Client: How does an antibody grip a mostly helical surface crowded with lysines and arginines, with acidic residues at its edges? The site is on a DUF3135 domain-containing protein from Solimonas.

Target: MSWRLPIGGPGPEPVEFLADALAASPARRESLWQELRTADPGTDQKLRVALMQSVPDHSGYNRAVAQKRLRKLLSQHLSPGQRAAAQVRLSELDSASQCQVEVQSLRQRMAAVVEIERRLNGGR

Starting antibody Fv: VH: QVQLQQPGAELVKPGASVKVSCKASGYTFTGDDMYWVKQRPGQGLEWIGRIDPYRGTTNYNQKFKGKATLTVDKSSSTAYMQLSSLTSEDSAVYYCAIDPFYPDDEGGYWGQGTSVTVSS VL: DIVMTQSQKFMSTSVGDRVSVTCKASQNIGFALAWYQQKPGQSPKALIYSASERYSGVPDRFTGSGSGTDFTLTISNVQSEDLAEYFCQQEFDVPYTFGAGTKLELK

Computed backbone of the complex, before any changes:
Amino acid sequence: MSWRLPIGGPGPEPVEFLADALAASPARRESLWQELRTADPGTDQKLRVALMQSVPDHSGYNRAVAQKRLRKLLSQHLSPGQRAAAQVRLSELDSASQCQVEVQSLRQRMAAVVEIERRLNGGR
Amino acid sequence: QVQLQQPGAELVKPGASVKVSCKASGYTFTGDDMYWVKQRPGQGLEWIGRIDPYRGTTNYNQKFKGKATLTVDKSSSTAYMQLSSLTSEDSAVYYCAIDPFYPDDEGGYWGQGTSVTVSS
Amino acid sequence: DIVMTQSQKFMSTSVGDRVSVTCKASQNIGFALAWYQQKPGQSPKALIYSASERYSGVPDRFTGSGSGTDFTLTISNVQSEDLAEYFCQQEFDVPYTFGAGTKLELK
Repeated sequence: MSWRLPIGGPGPEPVEFLADALAASPARRESLWQELRTADPGTDQKLRVALMQSVPDHSGYNRAVAQKRLRKLLSQHLSPGQRAAAQVRLSELDSASQCQVEVQSLRQRMAAVVEIERRLNGGR
Repeated sequence: QVQLQQPGAELVKPGASVKVSCKASGYTFTGDDMYWVKQRPGQGLEWIGRIDPYRGTTNYNQKFKGKATLTVDKSSSTAYMQLSSLTSEDSAVYYCAIDPFYPDDEGGYWGQGTSVTVSS
Repeated sequence: DIVMTQSQKFMSTSVGDRVSVTCKASQNIGFALAWYQQKPGQSPKALIYSASERYSGVPDRFTGSGSGTDFTLTISNVQSEDLAEYFCQQEFDVPYTFGAGTKLELK
């Protein structure tokens, strides 16, 4: 959906755009992605691109890039609705990244314990 | 294919101004922010500021407010950094760089640098 | 301003070694850290963004790790072309400050 409307109506708020994208099928996500890529590159378009890059199951998906871009946008002037959407989504993505780090650390420690037990039990 | 072309060197006198160009090609110029970095031997790298080439909006490192002015010319896909009231502290290599939104996995692209020398 | 500290100015290594370059932020920056490589006479080349994500075309022997305040760039199986200066940069808040750099030298 284009963030520019012809006449008289506001476009969807960035949070509503994100919610719609998260509820969409993979095919619709891909269509939204391609539409966003061809729009004029203003702050609102860059925000929606970054938000869409945080949504899985389309060709533009990249969580780490989304986090990077949302953080850079937050260093600039944003409307209250734009800032809210960016801040909430970035917080969610950062929490997911921290969770991944913790899971990987736990897996590494478990693998080390298993190897120590194997050696103590005669190399099985 | 992304290229950022900068002049190799600029020799300028103290108190003057210099305008360093960065001509972009191989991507949609208005789609990505451009930023500038200063490098002096032994002083490392300093982030100067950025410009959104579509709107012309800027952010500056406070250290460079009043020293550096960033502009663009959309019709020539060229960014400019003007350094004013030059002193020997301004002698450095200056890079332009972009952080592309598309494609997401491409490395950051940097110009080859412009060596600015402030000398009487 | 967020201060980025690379405590080792020089590191000596040999081809085939494993070396780790460290970077410390003066405050919690989450994952907002990039790594750059600079060879003599060249502009910096981006290696890593978001602490651990390699840019396209960067060899997998380059590995970034860490979060919060402590970050590491590890180069496994060092090659002669890896002899360069390495900079970290925080991308958390303006100004996006750099570390002072670490030069990787051949023994």

Consultant: It has to accommodate both charges and fit the surface between them. All structures and binding effects here are model predictions, not experimental findings. Numbering runs sequentially along each chain, and the template is the best design so far.

Client: What about light-chain Phe31Asn + Tyr55Ser + Val94Ala? Phe31 rests on target Ser97, Gln98 and Val101, Tyr55 hydrogen-bonds to target Lys68, and Val94 grazes target Ser75.

Consultant: Predicted affinity decreases. Asn31 hydrogen-bonds to target Gln67, while Ser55 and Ala94 make no lasting contact. Losing either aromatic side chain could explain it.

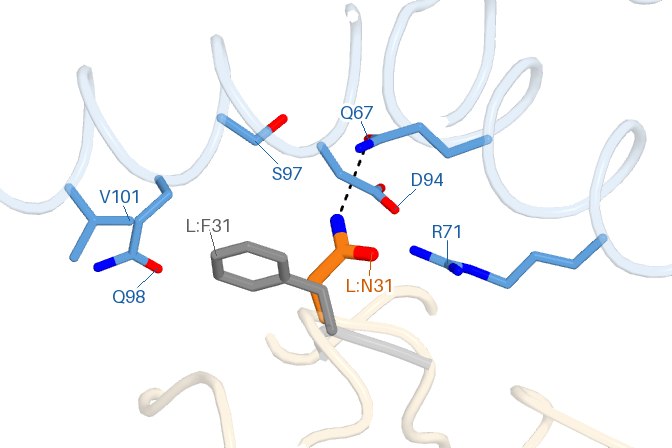
Light-chain Phe31Asn near target Gln67, Ser97, Gln98 and Val101, with the old side chain gray, the new one orange and target residues blue. Throughout, dashed lines are the polar contacts of just the one model drawn; some don't hold up in repeat predictions, and the text doesn't count them.

Client: And light-chain Phe92His? Phe92 just brushes target Arg71.

Consultant: Predicted affinity holds about level. His92 loses that touch, which apparently contributes little.

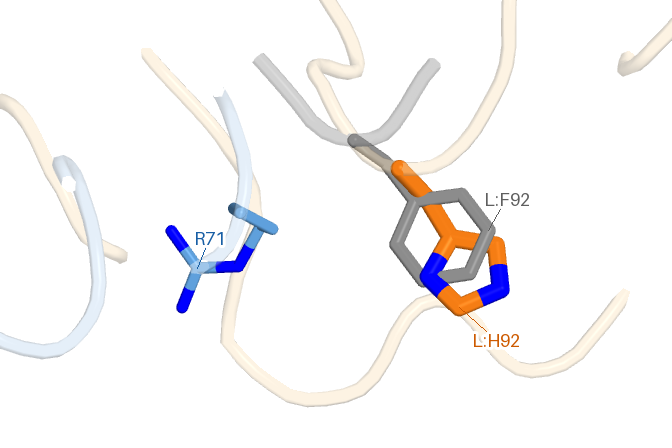
Light-chain Phe92His beside target Arg71.

Client: Take heavy-chain Asp52Ser + light-chain Ser50Pro. Asp52 forms a salt bridge with target Lys46, and Ser50 hydrogen-bonds to the backbone of target Ala64.

Consultant: The modelled interaction gets much weaker, with no reliable binding arrangement. Serine lacks the charge and proline the hydroxyl, so either loss may matter.

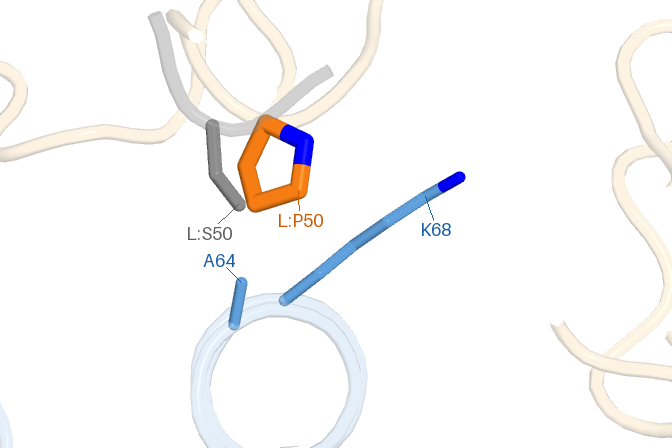
Light-chain Ser50Pro, overlaid on the template's pose, near target Ala64 and Lys68.

Client: What does light-chain Phe31Tyr do, where the ring lies against target Ser97, Gln98 and Val101?

Consultant: It is predicted to diminish binding. Of those neighbors, Tyr31 keeps only Ser97. The added hydroxyl probably prevents the ring from settling against the patch.

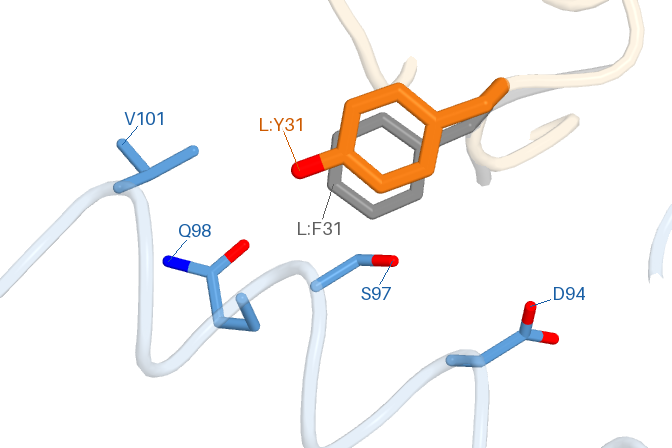
Light-chain Phe31Tyr near target Ser97, Gln98 and Val101.

Client: Consider heavy-chain Asp52Leu + Arg55Ile + light-chain Glu91Gln. Asp52 pairs with target Lys46, Arg55 skims target Gly42, and Glu91 pairs with target Lys72.

Consultant: Predicted affinity decreases sharply, and the antibody's placement becomes uncertain. Neutralizing the acids that face those lysines is the likely cause, though no edit is isolated.

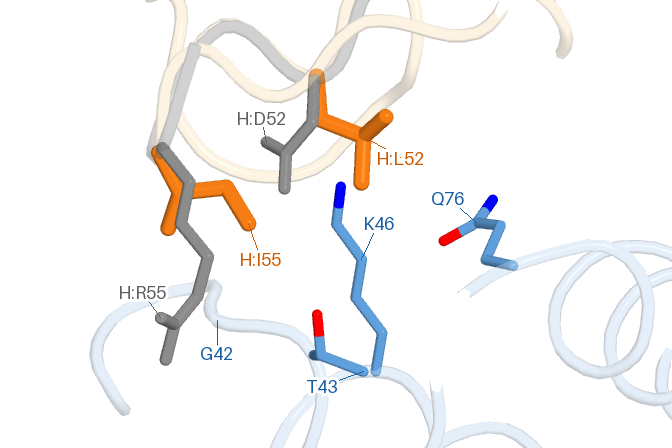
Heavy-chain Arg55Ile + Asp52Leu, overlaid on the template's pose, near target Gly42 and Lys46.

Client: How about heavy-chain Phe101Ile + Tyr102Leu + light-chain Phe92Pro? Phe101 lies against target Lys46 and Arg69, Tyr102 against target Trp33 and Arg37, and Phe92 grazes target Arg71.

Consultant: The modelled interaction gets weaker. Ile101 makes a backbone hydrogen bond to target Arg69, but Leu102 and Pro92 make only glancing contact. Flat rings may cover long basic side chains better than branched aliphatic groups do.

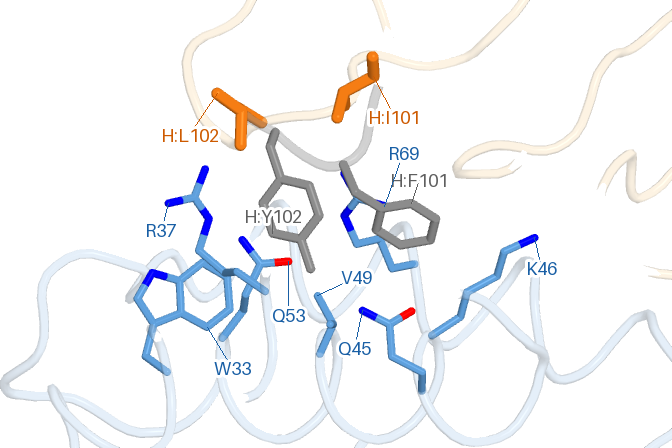
Heavy-chain Phe101Ile + Tyr102Leu near target Trp33, Arg37, Lys46 and Arg69.

Client: And heavy-chain Asp52Ser + light-chain Ser50Gly, replacing the partners of target Lys46 and the Ala64 backbone?

Consultant: This is predicted to diminish binding greatly. The antibody shifts, leaving Ser52 without a steady partner and Gly50 just reaching target Ser75. Losing the salt bridge, the hydrogen bond or both may unseat it.

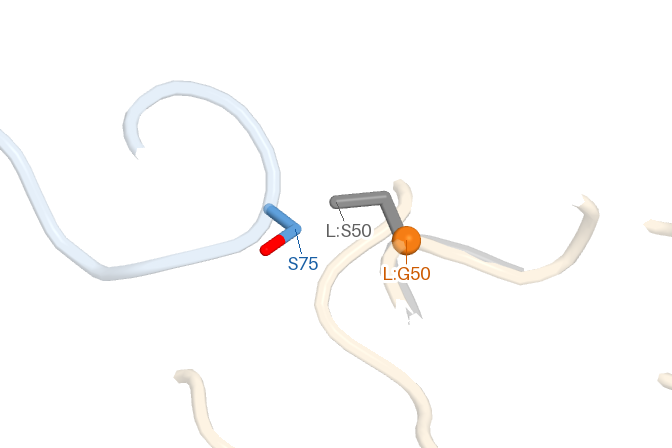
Light-chain Ser50Gly near target Ser75, with the template overlaid on the variant's pose.

Client: What of heavy-chain Asp99Lys + light-chain Glu91Ile + Phe92Tyr? Asp99 bridges target Lys68 and Lys72, Glu91 also pairs with Lys72, and Phe92 brushes target Arg71.

Consultant: Predicted affinity decreases steeply, and no dependable arrangement emerges. The target lysines lose their acidic partners and face another positive charge, which plausibly repels them.

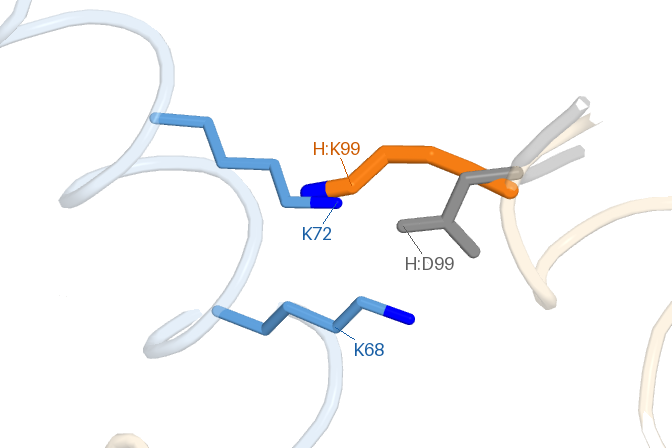
Heavy-chain Asp99Lys, overlaid on the template's pose, near target Lys68 and Lys72.

Client: Suppose heavy-chain Tyr102Asn + light-chain Phe31Met + Glu53Val. The old residues contact, respectively, target Trp33 and Arg37, the patch around target Gln98, and target Ala64.

Consultant: The modelled interaction gets weaker. Asn102 makes a backbone hydrogen bond to target Arg69, Met31 only skims target Arg71 and Gln98, and Val53 retains Ala64. Lost ring packing is again a plausible cause.

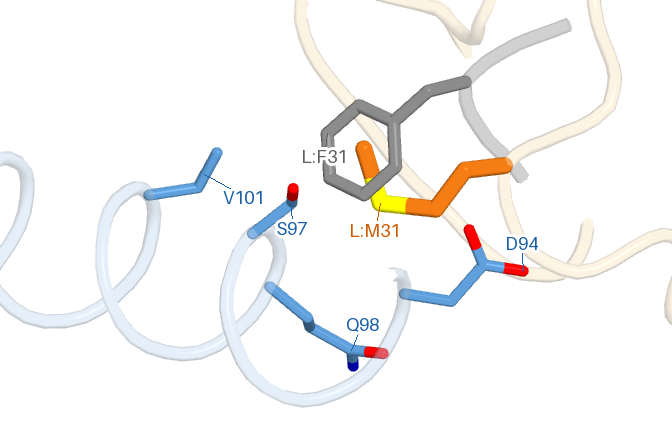
Light-chain Phe31Met near target Ser97, Gln98 and Val101.

Client: And heavy-chain Phe101Tyr + light-chain Phe92Gln? Phe101 covers target Lys46 and Arg69, while Phe92 grazes target Arg71.

Consultant: Predicted binding is essentially unchanged. Tyr101 keeps that packing and adds a backbone hydrogen bond with target Gln53, and Gln92 still grazes Arg71. Retaining the ring at heavy-chain 101 seems sufficient here.

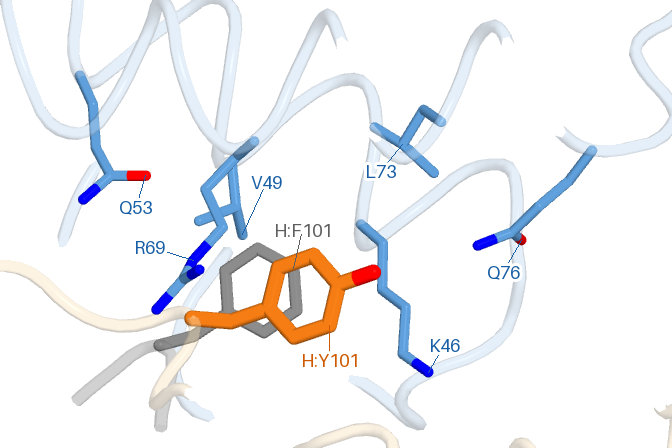
Heavy-chain Phe101Tyr near target Lys46, Gln53 and Arg69.

Client: What happens with heavy-chain Tyr54Arg? Tyr54 sits against Asp40 and Pro41 in a target loop.

Consultant: Predicted affinity increases, and this variant becomes the template. Arg54 forms a salt bridge with Asp40, while heavy-chain Phe101 and Tyr102 gain contact with Pro41. A positive charge probably suits this acidic edge better than a neutral ring.

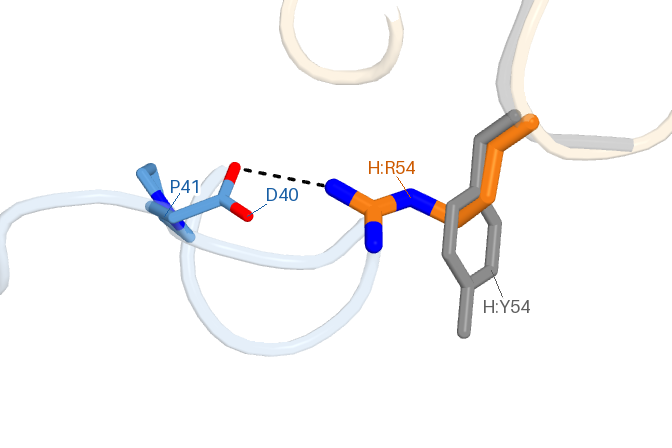
Heavy-chain Tyr54Arg near target Asp40 and Pro41, with the previous template overlaid on the new pose.

Client: Take heavy-chain Arg55Glu + light-chain Gly30Arg. Arg55 now brushes target Thr43, and Gly30 has no steady contact.

Consultant: The pair is predicted to boost binding, so both edits carry forward. Glu55 has no steady partner, but Arg30 and neighboring light-chain Phe31 reach target Asp94. Arginine near that acid may help, as may removing positive charge near a basic surface.

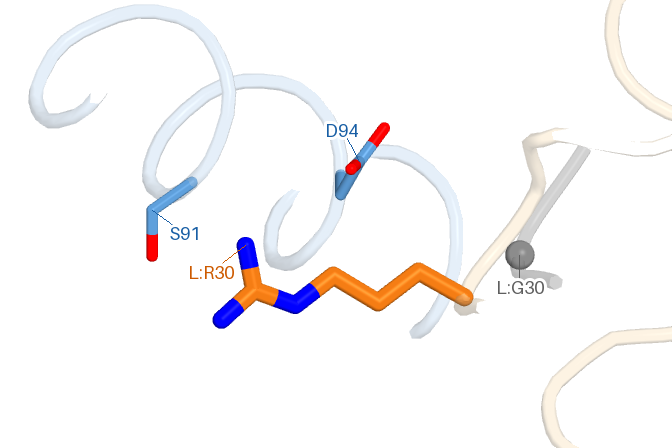
Light-chain Gly30Arg near target Ser91 and Asp94.

Client: And heavy-chain Asp33His? In this template, Asp33 hydrogen-bonds to target Gln76.

Consultant: The modelled interaction stays about the same, so the template stands. His33 leans on Gln76, and heavy-chain Arg50 trades Gln76 for a hydrogen bond to target Ser75. These exchanges may cancel out.

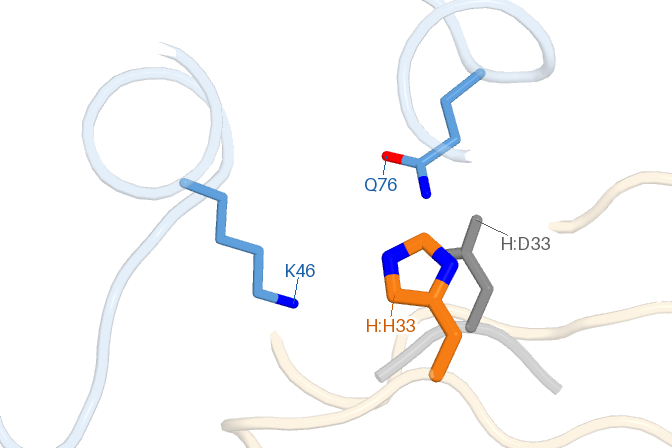
Heavy-chain Asp33His near target Lys46 and Gln76.

Client: What about heavy-chain Thr57Asp + Asp99Glu + light-chain Glu53Thr? Thr57 has no steady contact, Asp99 now engages target Lys72, including through a salt bridge, and Glu53 touches target Ala64.

Consultant: Predicted affinity hardly moves, and the edits are not kept. Asp57 finds no partner, Glu99 pairs with target Lys68 instead, and Thr53 retains Ala64. Swapping one lysine for another may be an even trade.

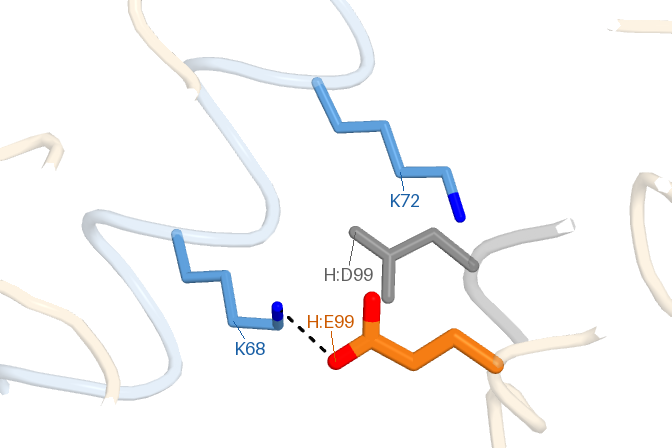
Heavy-chain Asp99Glu near target Lys68 and Lys72.

Client: And heavy-chain Thr30Arg + Asp99Glu + light-chain Glu53Thr? Thr30 grazes target Asp40, while Asp99 and Glu53 contact target Lys72 and Ala64 as before.

Consultant: The modelled interaction gets stronger, making this the template. Arg30 settles against Asp40, Glu99 bridges both target Lys68 and Lys72, and Thr53 keeps Ala64. Heavy-chain Asp52 regains its salt bridge to target Lys46, though heavy-chain Asp104 loses one to target Arg69. Comparison with the previous variant points toward Arg30, but Thr57Asp is also absent, so the credit is uncertain.

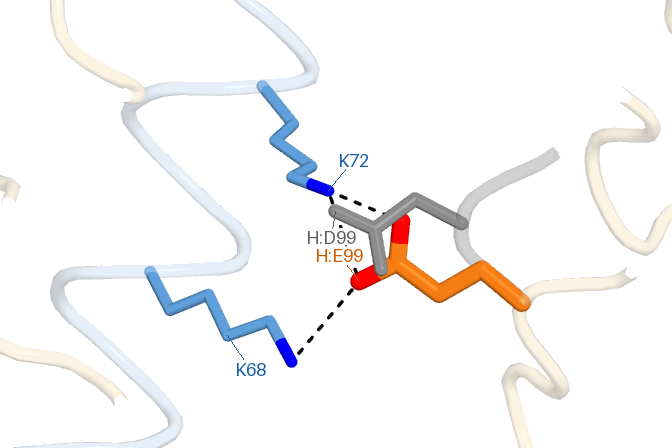
Heavy-chain Asp99Glu beside target Lys68 and Lys72.

Client: How does heavy-chain Asp105Glu + Gly108Gln + light-chain Phe92Tyr fare? Asp105 and Gly108 lack steady contacts, and Phe92 now lies against target Arg71.

Consultant: Predicted binding is comparable, leaving the template in place. Glu105 hydrogen-bonds to target Asn62, Gln108 stays unengaged, and Tyr92 keeps Arg71. Light-chain Arg30 loses a salt bridge to target Asp94, perhaps offsetting gains elsewhere.

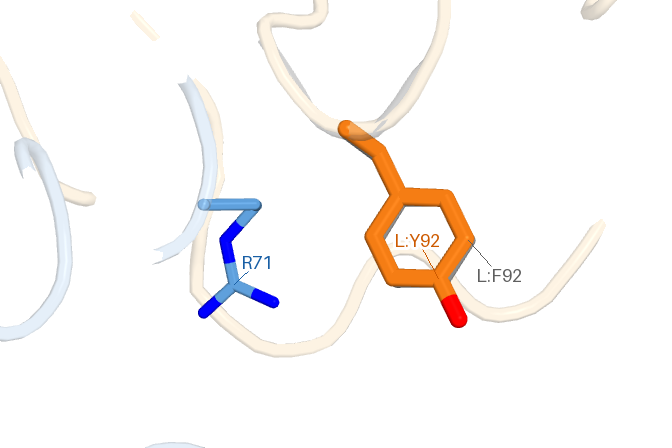
Light-chain Phe92Tyr beside target Arg71.

Client: And heavy-chain Phe101Tyr + light-chain Ala32Trp? Phe101 now nestles among target Pro41, Lys46, Val49 and Arg69, and Ala32 touches target Arg71.

Consultant: Predicted affinity decreases markedly. Tyr101 keeps its packing and hydrogen-bonds to the Lys46 backbone. Trp32 spreads across target Gln67, Lys68, Arg71 and Leu90, while light-chain Phe31 loses target Ser97, Gln98 and Val101. Since Tyr101 appears tolerated in an earlier variant, the likelier cause is bulky tryptophan displacing its neighbor.

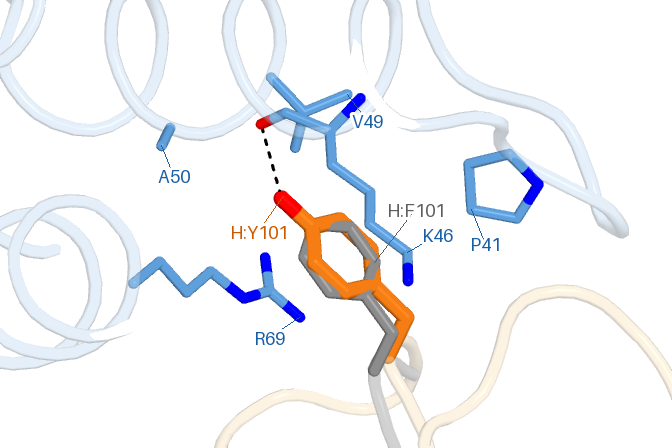
Heavy-chain Phe101Tyr near target Pro41, Lys46, Val49 and Arg69.

Client: Which design comes out best overall?

Consultant: The one carrying heavy-chain Thr30Arg + Tyr54Arg + Arg55Glu + Asp99Glu and light-chain Gly30Arg + Glu53Thr. Its predicted binding is far stronger than the starting antibody's, with a confidently modelled interface.

Final sequence: VH: QVQLQQPGAELVKPGASVKVSCKASGYTFRGDDMYWVKQRPGQGLEWIGRIDPREGTTNYNQKFKGKATLTVDKSSSTAYMQLSSLTSEDSAVYYCAIEPFYPDDEGGYWGQGTSVTVSS VL: DIVMTQSQKFMSTSVGDRVSVTCKASQNIRFALAWYQQKPGQSPKALIYSASTRYSGVPDRFTGSGSGTDFTLTISNVQSEDLAEYFCQQEFDVPYTFGAGTKLELK

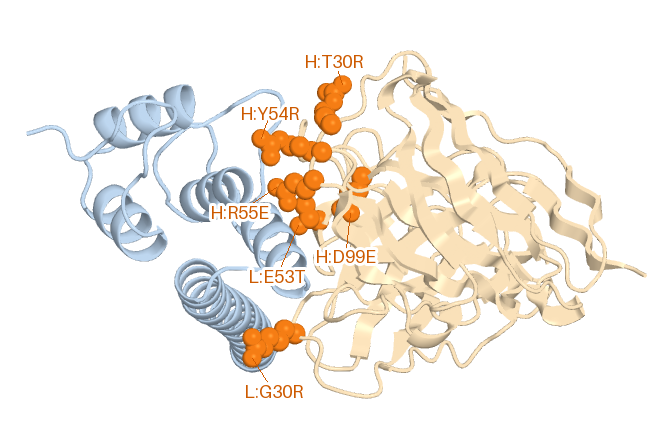
The final complex, with the target pale blue, the binder pale orange and side chains differing from the start as orange spheres.

Client: So what does this target want from a binder?

Consultant: The predictions favor charge matched to each part of the site. Acids at heavy-chain 52 and 99 and light-chain 91 meet target Lys46, Lys68 and Lys72. At the edges, arginines at heavy-chain 30 and 54 meet target Asp40, and one at light-chain 30 meets target Asp94.

They also favor rings at heavy-chain 101 and 102, phenylalanine specifically at light-chain 31, and hydrogen bonds from light-chain Ser50 and Tyr55. Light-chain 92 tolerates several substitutions. Although much of the evidence comes from combined edits, the predictions argue against neutralizing or reversing the central acids, giving up those rings, or crowding light-chain Phe31 with a bulky neighbor at position 32.